Design notes: a minibinder against Spermidine N(1)-acetyltransferase

The target is a bacterial Spermidine N(1)-acetyltransferase, with this sequence: MLVNLEQKKYGIRPMIRDDLRMVLNWRNHPDIRQYMYTNHEISLDEHIIWFEKESINDKKKLLIFEENNIPVGFVNFTRSSTTLPVEWGFYIAPDARKGTGRALGKHALDYAFSTLGTHKVMGYVIASNVRSLQFHEKLGFQREGILRDQYFDGTHYEAVICLGLLKNEWNN
The starting binder, 80 residues long, is: MKVNFSKEEIKTLEKIIKKFFKEYLEEKLKKGGDYLINYIKGYALAREALDYFEGELEYEELSEESKKWVEKILKEYKKQ

Here is the predicted structure of the unmutated complex.
Amino acid sequence: MLVNLEQKKYGIRPMIRDDLRMVLNWRNHPDIRQYMYTNHEISLDEHIIWFEKESINDKKKLLIFEENNIPVGFVNFTRSSTTLPVEWGFYIAPDARKGTGRALGKHALDYAFSTLGTHKVMGYVIASNVRSLQFHEKLGFQREGILRDQYFDGTHYEAVICLGLLKNEWNN
Amino acid sequence: MKVNFSKEEIKTLEKIIKKFFKEYLEEKLKKGGDYLINYIKGYALAREALDYFEGELEYEELSEESKKWVEKILKEYKKQ
């Protein structure tokens, strides 16, 4: 009655104002926040200001990933120019079921390569974020570079790993 | 250790899963928990348990909390 357990059905939709508190809760979860460049807890006011600015930015797409109409992830795409790669970023609801990350990655990349029509998706991953590095590799991303001492966590510098995926690598 | 349930047995297990999901969500909301956060977590537990009973997940792949759910569901199923 309250839950649909029949078949997993996925969707991607624009983020809306009603998603703000949910996405903020995900963003501030320790397992997610520890790998973000902005390392303090985000206030609701900061989050609202961010959303109001970024939702009208024509170089950004703020998206919610859903399973059976349940929001379970956040995806953003940044595009400097229509001929340059799209950069992606994402995170999963902390308590989402096993397999949600893979499902998000698959549908987000389908969106990037079809709906956005990009030739290439780029990811930038802090070197200590081994789960994200493994996740990108499983999706077929290739390592393209290392930006030494690019990230400072308040105590230590870390490298950032550059990962890329071409359109013709995604469905082949 | 793999479990083989018939389609009819899966329907019975699913009814038990939905009952436990409803109880879980009601308890969390009664304690002042956020509806959507707890819905996502309860769904994950219910989905993983069903996936296990359908043979799509192995027991070792379940989180510790999902293992507890599976055990509780099986205990209730034995009373049916």
Nothing here was measured in a lab: the structures are computed, and each effect was called from how a structure prediction model rated the interface.

1. Problem: The starting design is the first template. On its helix 1, K22 barely reaches the target's L2. On helix 2, Y43 packs against the target's V3, L5, E67 and I70 and hydrogen-bonds to E67 and N68. What happens with K22R and Y43Q together? Solution: The pair is expected to hurt badly, and the template stays. The model no longer settles on a clear placement for the binder. K22R keeps the charge at a marginal contact, so the likelier cause is Y43Q, which gives up an aromatic ring, though the pair was not separated.

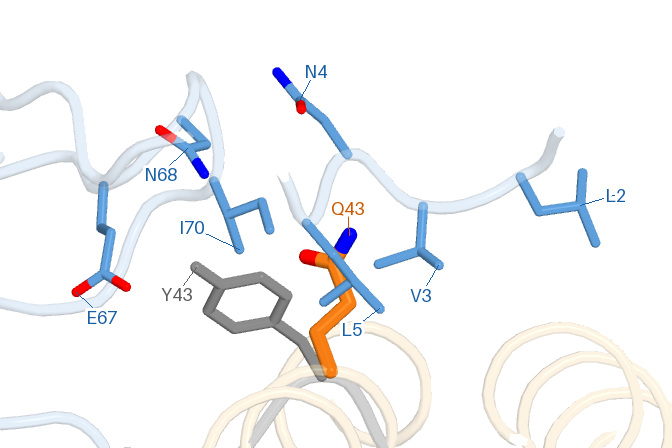
Close-up of Y43Q laid onto the earlier design's pose, with the old side chain in gray, the new one in orange and the target's L2, V3, N4, L5, E67, N68 and I70 in blue. Throughout, dashed lines are the polar contacts of just the one model drawn; the text goes by what most predictions agree on, which may be fewer bonds.

2. Problem: F21, on helix 1, packs against the target's L2 and V3. Y77, on helix 3, has no steady contact with the target. Can the binder take F21V and Y77F? Solution: This round is expected to hurt a great deal, so neither mutation is kept. No reliable pose comes back. Valine is still greasy but much smaller than phenylalanine, and probably fills less of the space beside L2 and V3.

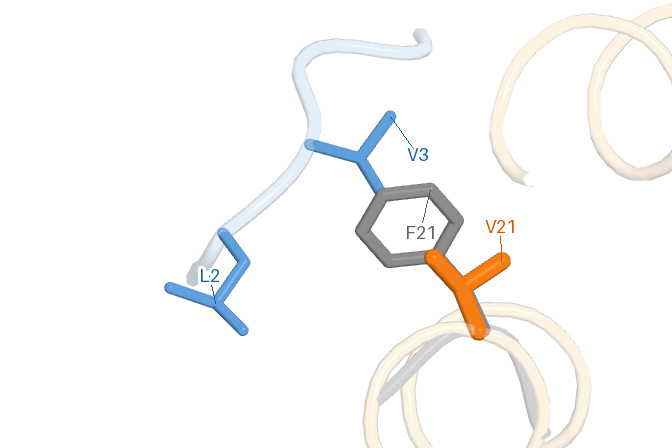
Close-up of F21V laid onto the earlier design's pose, with the target's L2 and V3.

3. Problem: What if position 21 becomes charged instead? F21K replaces the same ring beside the target's L2 and V3, while K41S on helix 2 removes a lysine that packs against the target's D95. Solution: Together they are expected to be very damaging, and the template is unchanged. Again the binding pose is lost. Lysine's charge suits greasy neighbors poorly, and serine cannot offer D95 a positive partner; either could contribute.

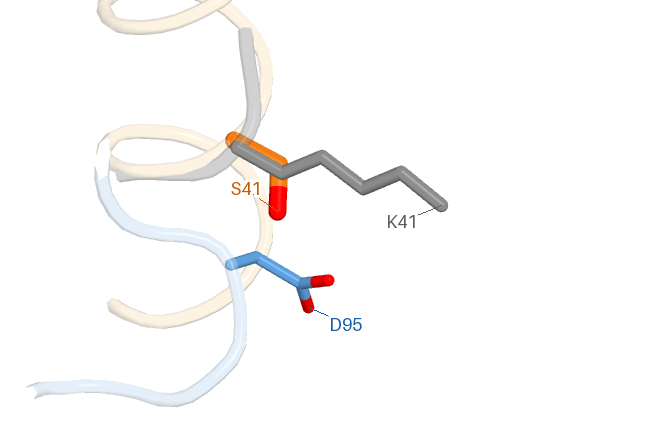
Close-up of K41S laid onto the earlier design's pose, with the target's D95.

4. Problem: Y39, on helix 2, hydrogen-bonds to the backbone of the target's L2 and packs on L2 and I70. L50, further along that helix, packs on the target's L5. How do Y39I and L50W fare? Solution: Little change is expected either way, and the template stays. I39 packs on M1 and I70 but loses the hydrogen bond; W50 keeps L5, adds E6 and hydrogen-bonds to the backbone of L5. A loss at one site may be offsetting a gain at the other.

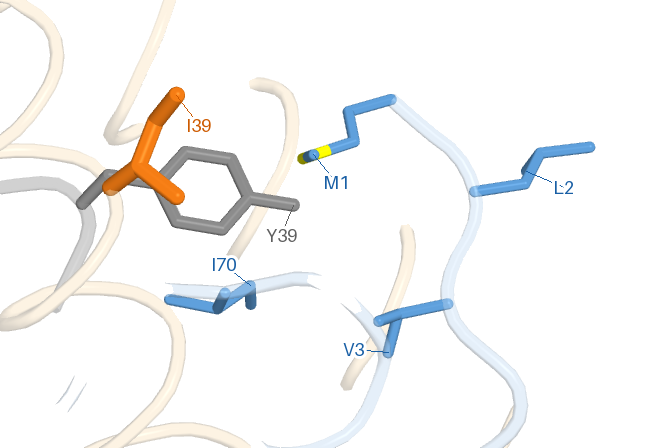
Close-up of Y39I, with the target's M1, L2, V3 and I70.

5. Problem: E14, on helix 1, packs on the target's L5. R47, on helix 2, packs on L5, K8 and R97 and hydrogen-bonds to the backbone of L5, but sits near the like charge of K8. What do E14K and R47W do? Solution: The pair is expected to help, and both mutations join the template. K14 forms a salt bridge with the target's E6 and hydrogen-bonds to the backbone of L5. W47 packs on N4, L5, Q7 and K8 and hydrogen-bonds to the backbone of N4. A plausible reason is better charge matching: a new opposite pair at E6, and no arginine facing K8.

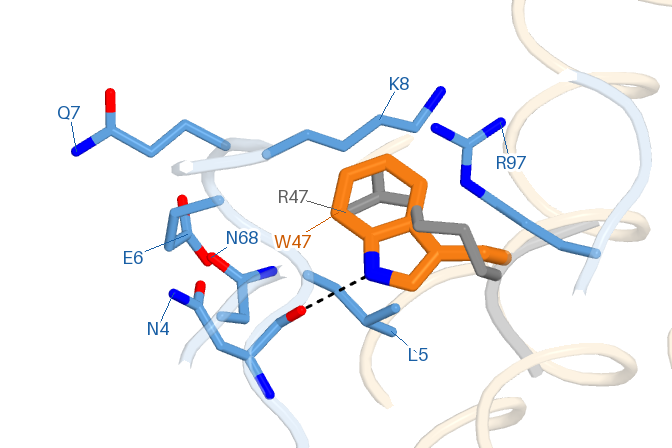
Close-up of R47W, with the target's N4, L5, E6, Q7, K8, N68 and R97.

6. Problem: On helix 2, L36 packs on the target's M22 and P71, while E48 packs on R97 and hydrogen-bonds to the backbone of K98. Can these be L36N and E48T? Solution: That is expected to hurt severely; the round 5 template stands. The model finds no dependable arrangement. Asparagine is polar where the neighbors are greasy, and threonine lacks the negative charge that suits R97 and K98, so both changes are suspects.

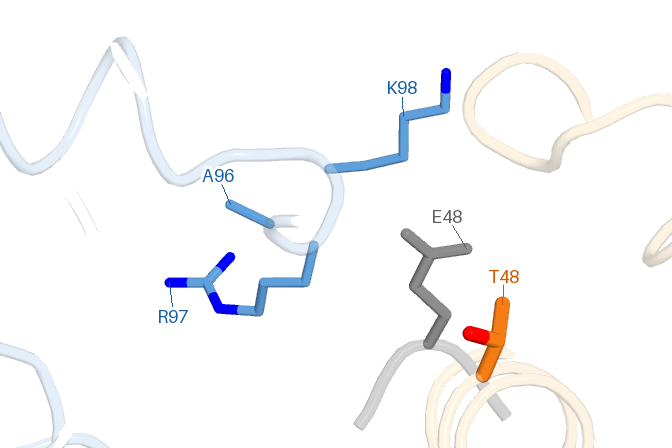
Close-up of E48T laid onto the earlier design's pose, with the target's A96, R97 and K98.

7. Problem: I40, on helix 2, packs on the target's I70, and L57, in a loop, packs on K98. Does changing their size with I40V and L57F matter? Solution: Yes, the round is expected to hurt, though less drastically than the last, and neither change is kept. F57 still packs on K98, but V40 only grazes I70 and D95, and the binder's L36 loses P71. The shorter valine probably reaches the target less well.

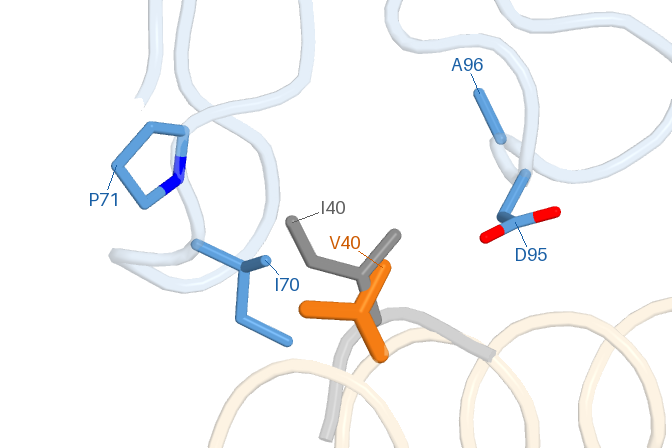
Close-up of I40V, with the target's I70, P71, D95 and A96.

8. Problem: G42, on helix 2, has no steady contact with the target. E48 packs on R97 and hydrogen-bonds to the backbone of K98. What follows from G42A and E48D? Solution: An improvement is expected, and both are carried forward. A42 still touches nothing steadily, while D48 keeps the backbone hydrogen bond and packs on both R97 and K98. Aspartate preserves the useful negative charge, and alanine generally favors a helix more than glycine does; the credit cannot be divided.

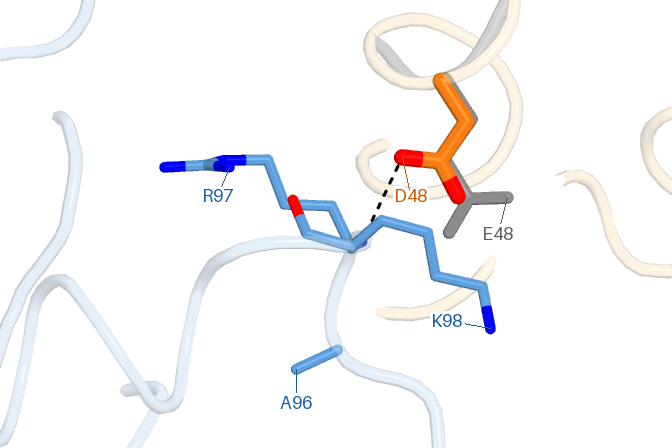
Close-up of E48D, with the target's A96, R97 and K98.

9. Problem: I37 packs on the target's N25 and I40 on A93, both from helix 2. Would rings do more, as I37Y and I40Y? Solution: The double change is expected to hurt, so the template keeps both isoleucines. Y37 hydrogen-bonds to D95 and Y40 packs on I70 and P71, yet the binder's F21 loses M1 and its L36 loses both M22 and P71. The bulkier side chains may be displacing contacts that already worked.

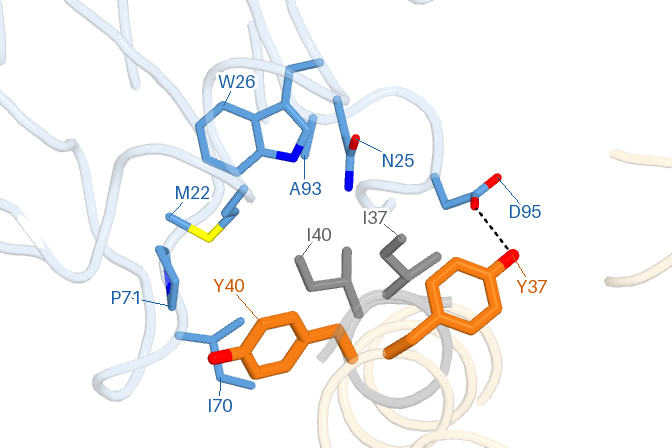
Close-up of I40Y and I37Y, with the target's M22, N25, W26, I70, P71, A93 and D95.

10. Problem: Y39 packs on the target's I70 and hydrogen-bonds to the backbone of L2. E61, in a loop, barely meets K98. What do Y39E and E61I do? Solution: They are expected to hurt badly together, and the template holds. The predicted pose falls apart. Glutamate puts a negative charge beside greasy I70, which makes it the stronger suspect, since E61 contributes so little contact.

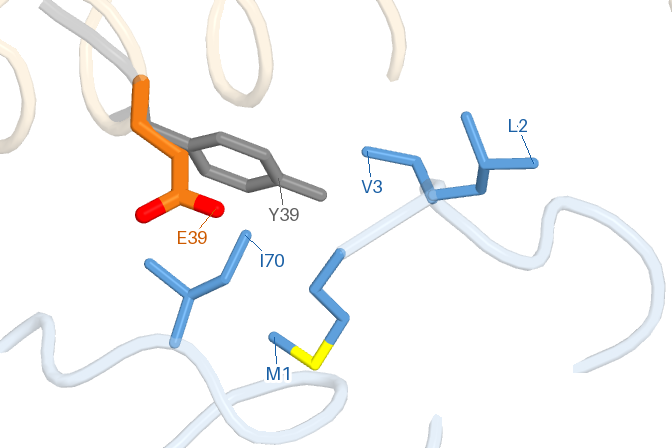
Close-up of Y39E, with the target's M1, L2, V3 and I70.

11. Problem: E26, near the end of helix 1, packs on the target's M1, and E61 lightly touches K98. Does reversing both charges, with E26R and E61K, matter? Solution: Hardly any difference is expected, and the template is retained. R26 has no steady contact, and K61 touches K98 as lightly as before. These edge positions probably carry little of the interface.

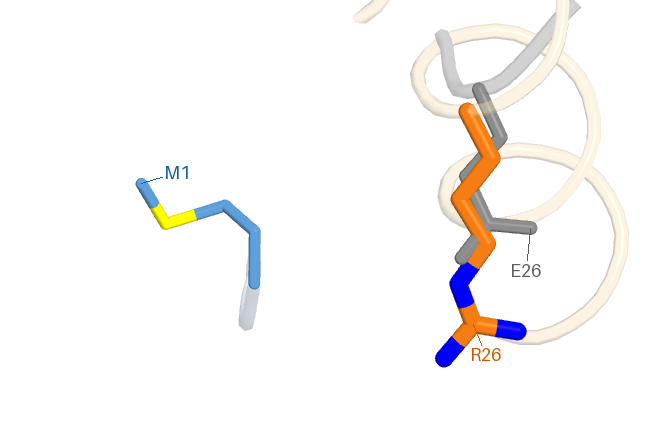
Close-up of E26R, with the target's M1.

12. Problem: E26R returns, now beside A46R. E26 packs on the target's M1; A46, on helix 2, only brushes L5. Solution: This pairing is expected to hurt greatly, and neither mutation is adopted. No trustworthy pose emerges. E26R made little difference alongside E61K, so suspicion falls on A46R, where a long, charged side chain replaces a tiny one next to greasy L5.

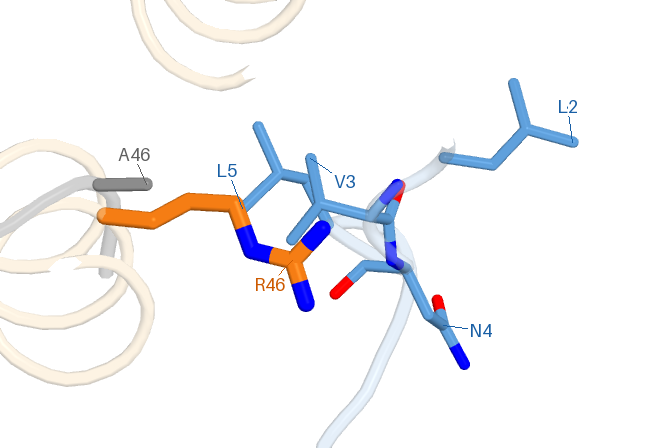
Close-up of A46R laid onto the earlier design's pose, with the target's L2, V3, N4 and L5.

13. Problem: L25, on helix 1, packs on the target's M1. Y43 packs on V3, E67, N68 and I70 and hydrogen-bonds to E67 and N68. Can L25T and Y43I replace them? Solution: A large loss is expected, and the template stays put. The binder shifts, and neither new residue holds a steady contact. The binder's K18 gains a salt bridge with E6 and W47 reaches E67 and N68, but I17 loses L5, and F21 and E26 lose M1. Isoleucine cannot make tyrosine's side-chain hydrogen bonds, which may be part of the cause.

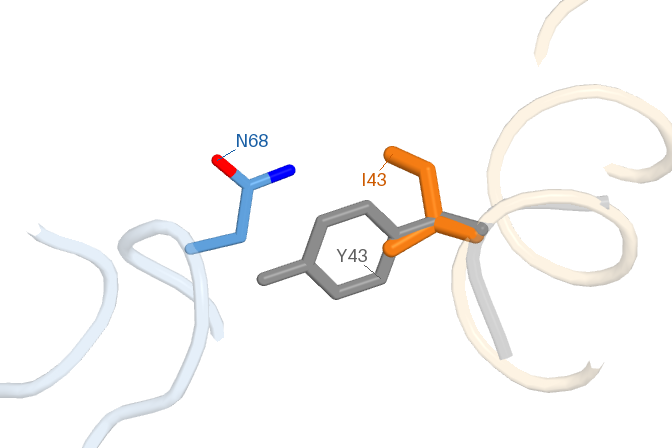
Close-up of Y43I, with the old binder laid onto the new pose and the target's N68 shown.

14. Problem: I17, on helix 1, packs on the target's L5. D48 packs on R97 and K98 and hydrogen-bonds to the backbone of K98. What if both become serine, I17S and D48S? Solution: The change is expected to be strongly harmful, and is dropped. The model cannot place the binder with confidence. Serine is small and polar against L5, and uncharged against R97 and K98, so either site could be responsible.

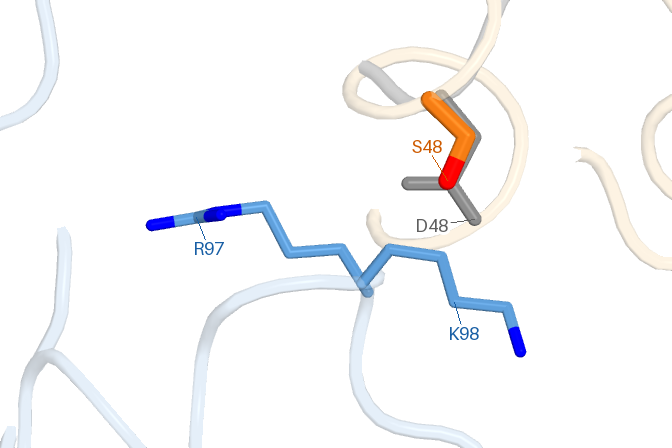
Close-up of D48S laid onto the earlier design's pose, with the target's R97 and K98.

15. Problem: Y43F keeps the ring that packs on the target's V3, E67, N68 and I70 but removes the hydroxyl, and with it the hydrogen bonds to E67 and N68. D48Q keeps a polar side chain near R97 and K98 but removes its charge. Is that enough? Solution: No, a heavy loss is expected, and the template is not replaced. Confidence in the pose disappears. The missing hydroxyl and the missing charge are both plausible reasons, and this round cannot separate them.

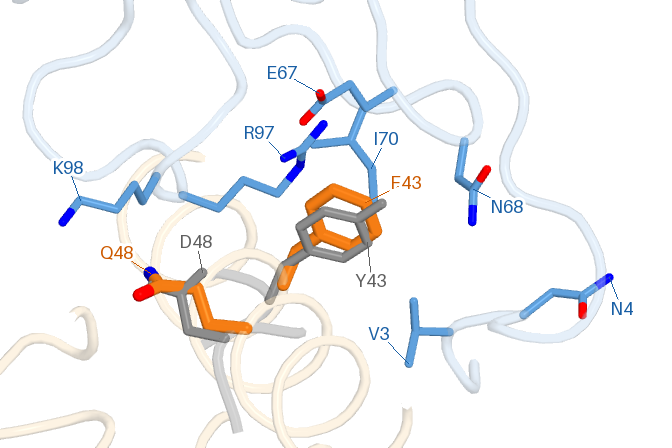
Close-up of Y43F and D48Q, with the target's V3, N4, E67, N68, I70, R97 and K98.

The overall best is therefore the round 8 design, which carries E14K, R47W, G42A and E48D and is expected to be far better than the start.
Final binder: MKVNFSKEEIKTLKKIIKKFFKEYLEEKLKKGGDYLINYIKAYALAWDALDYFEGELEYEELSEESKKWVEKILKEYKKQ

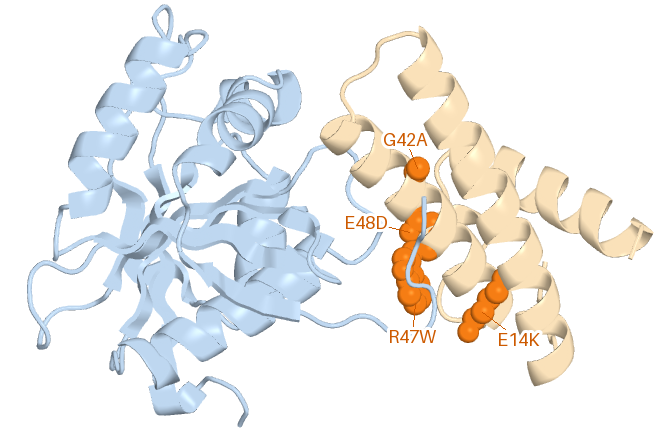
The whole final complex, with the target in pale blue, the binder in pale orange and the side chains that differ from the start as orange spheres.

What does this target want from a binder? The predictions favor a greasy face on helices 1 and 2. I17 meets the target's L5, F21 meets M1 and V3, and L36 meets M22 and P71; the smaller or polar replacements tried there all came in losing pairs. I37 and I40 seem best left as isoleucine, since valine at 40, and tyrosine at both, came with losses.

Y43 looks central. Glutamine, isoleucine and phenylalanine all failed there, each with a partner mutation, which suggests that the ring and the hydroxyl both matter beside E67 and N68. Y39 is less clear: isoleucine was tolerated alongside L50W, while glutamate was not alongside E61I.

Charge should complement the target. A negative residue at 48 suits R97 and K98: glutamate and aspartate both work, while threonine, serine and glutamine each appeared in a failing pair. A lysine at 14 can pair with E6, and a tryptophan at 47 can cover N4, L5, Q7 and K8, though those two were only tested together. What to avoid is charge or polarity against the greasy patch, and probably bulk at A46. Positions 26 and 61 look forgiving, so they are unlikely places to find large gains.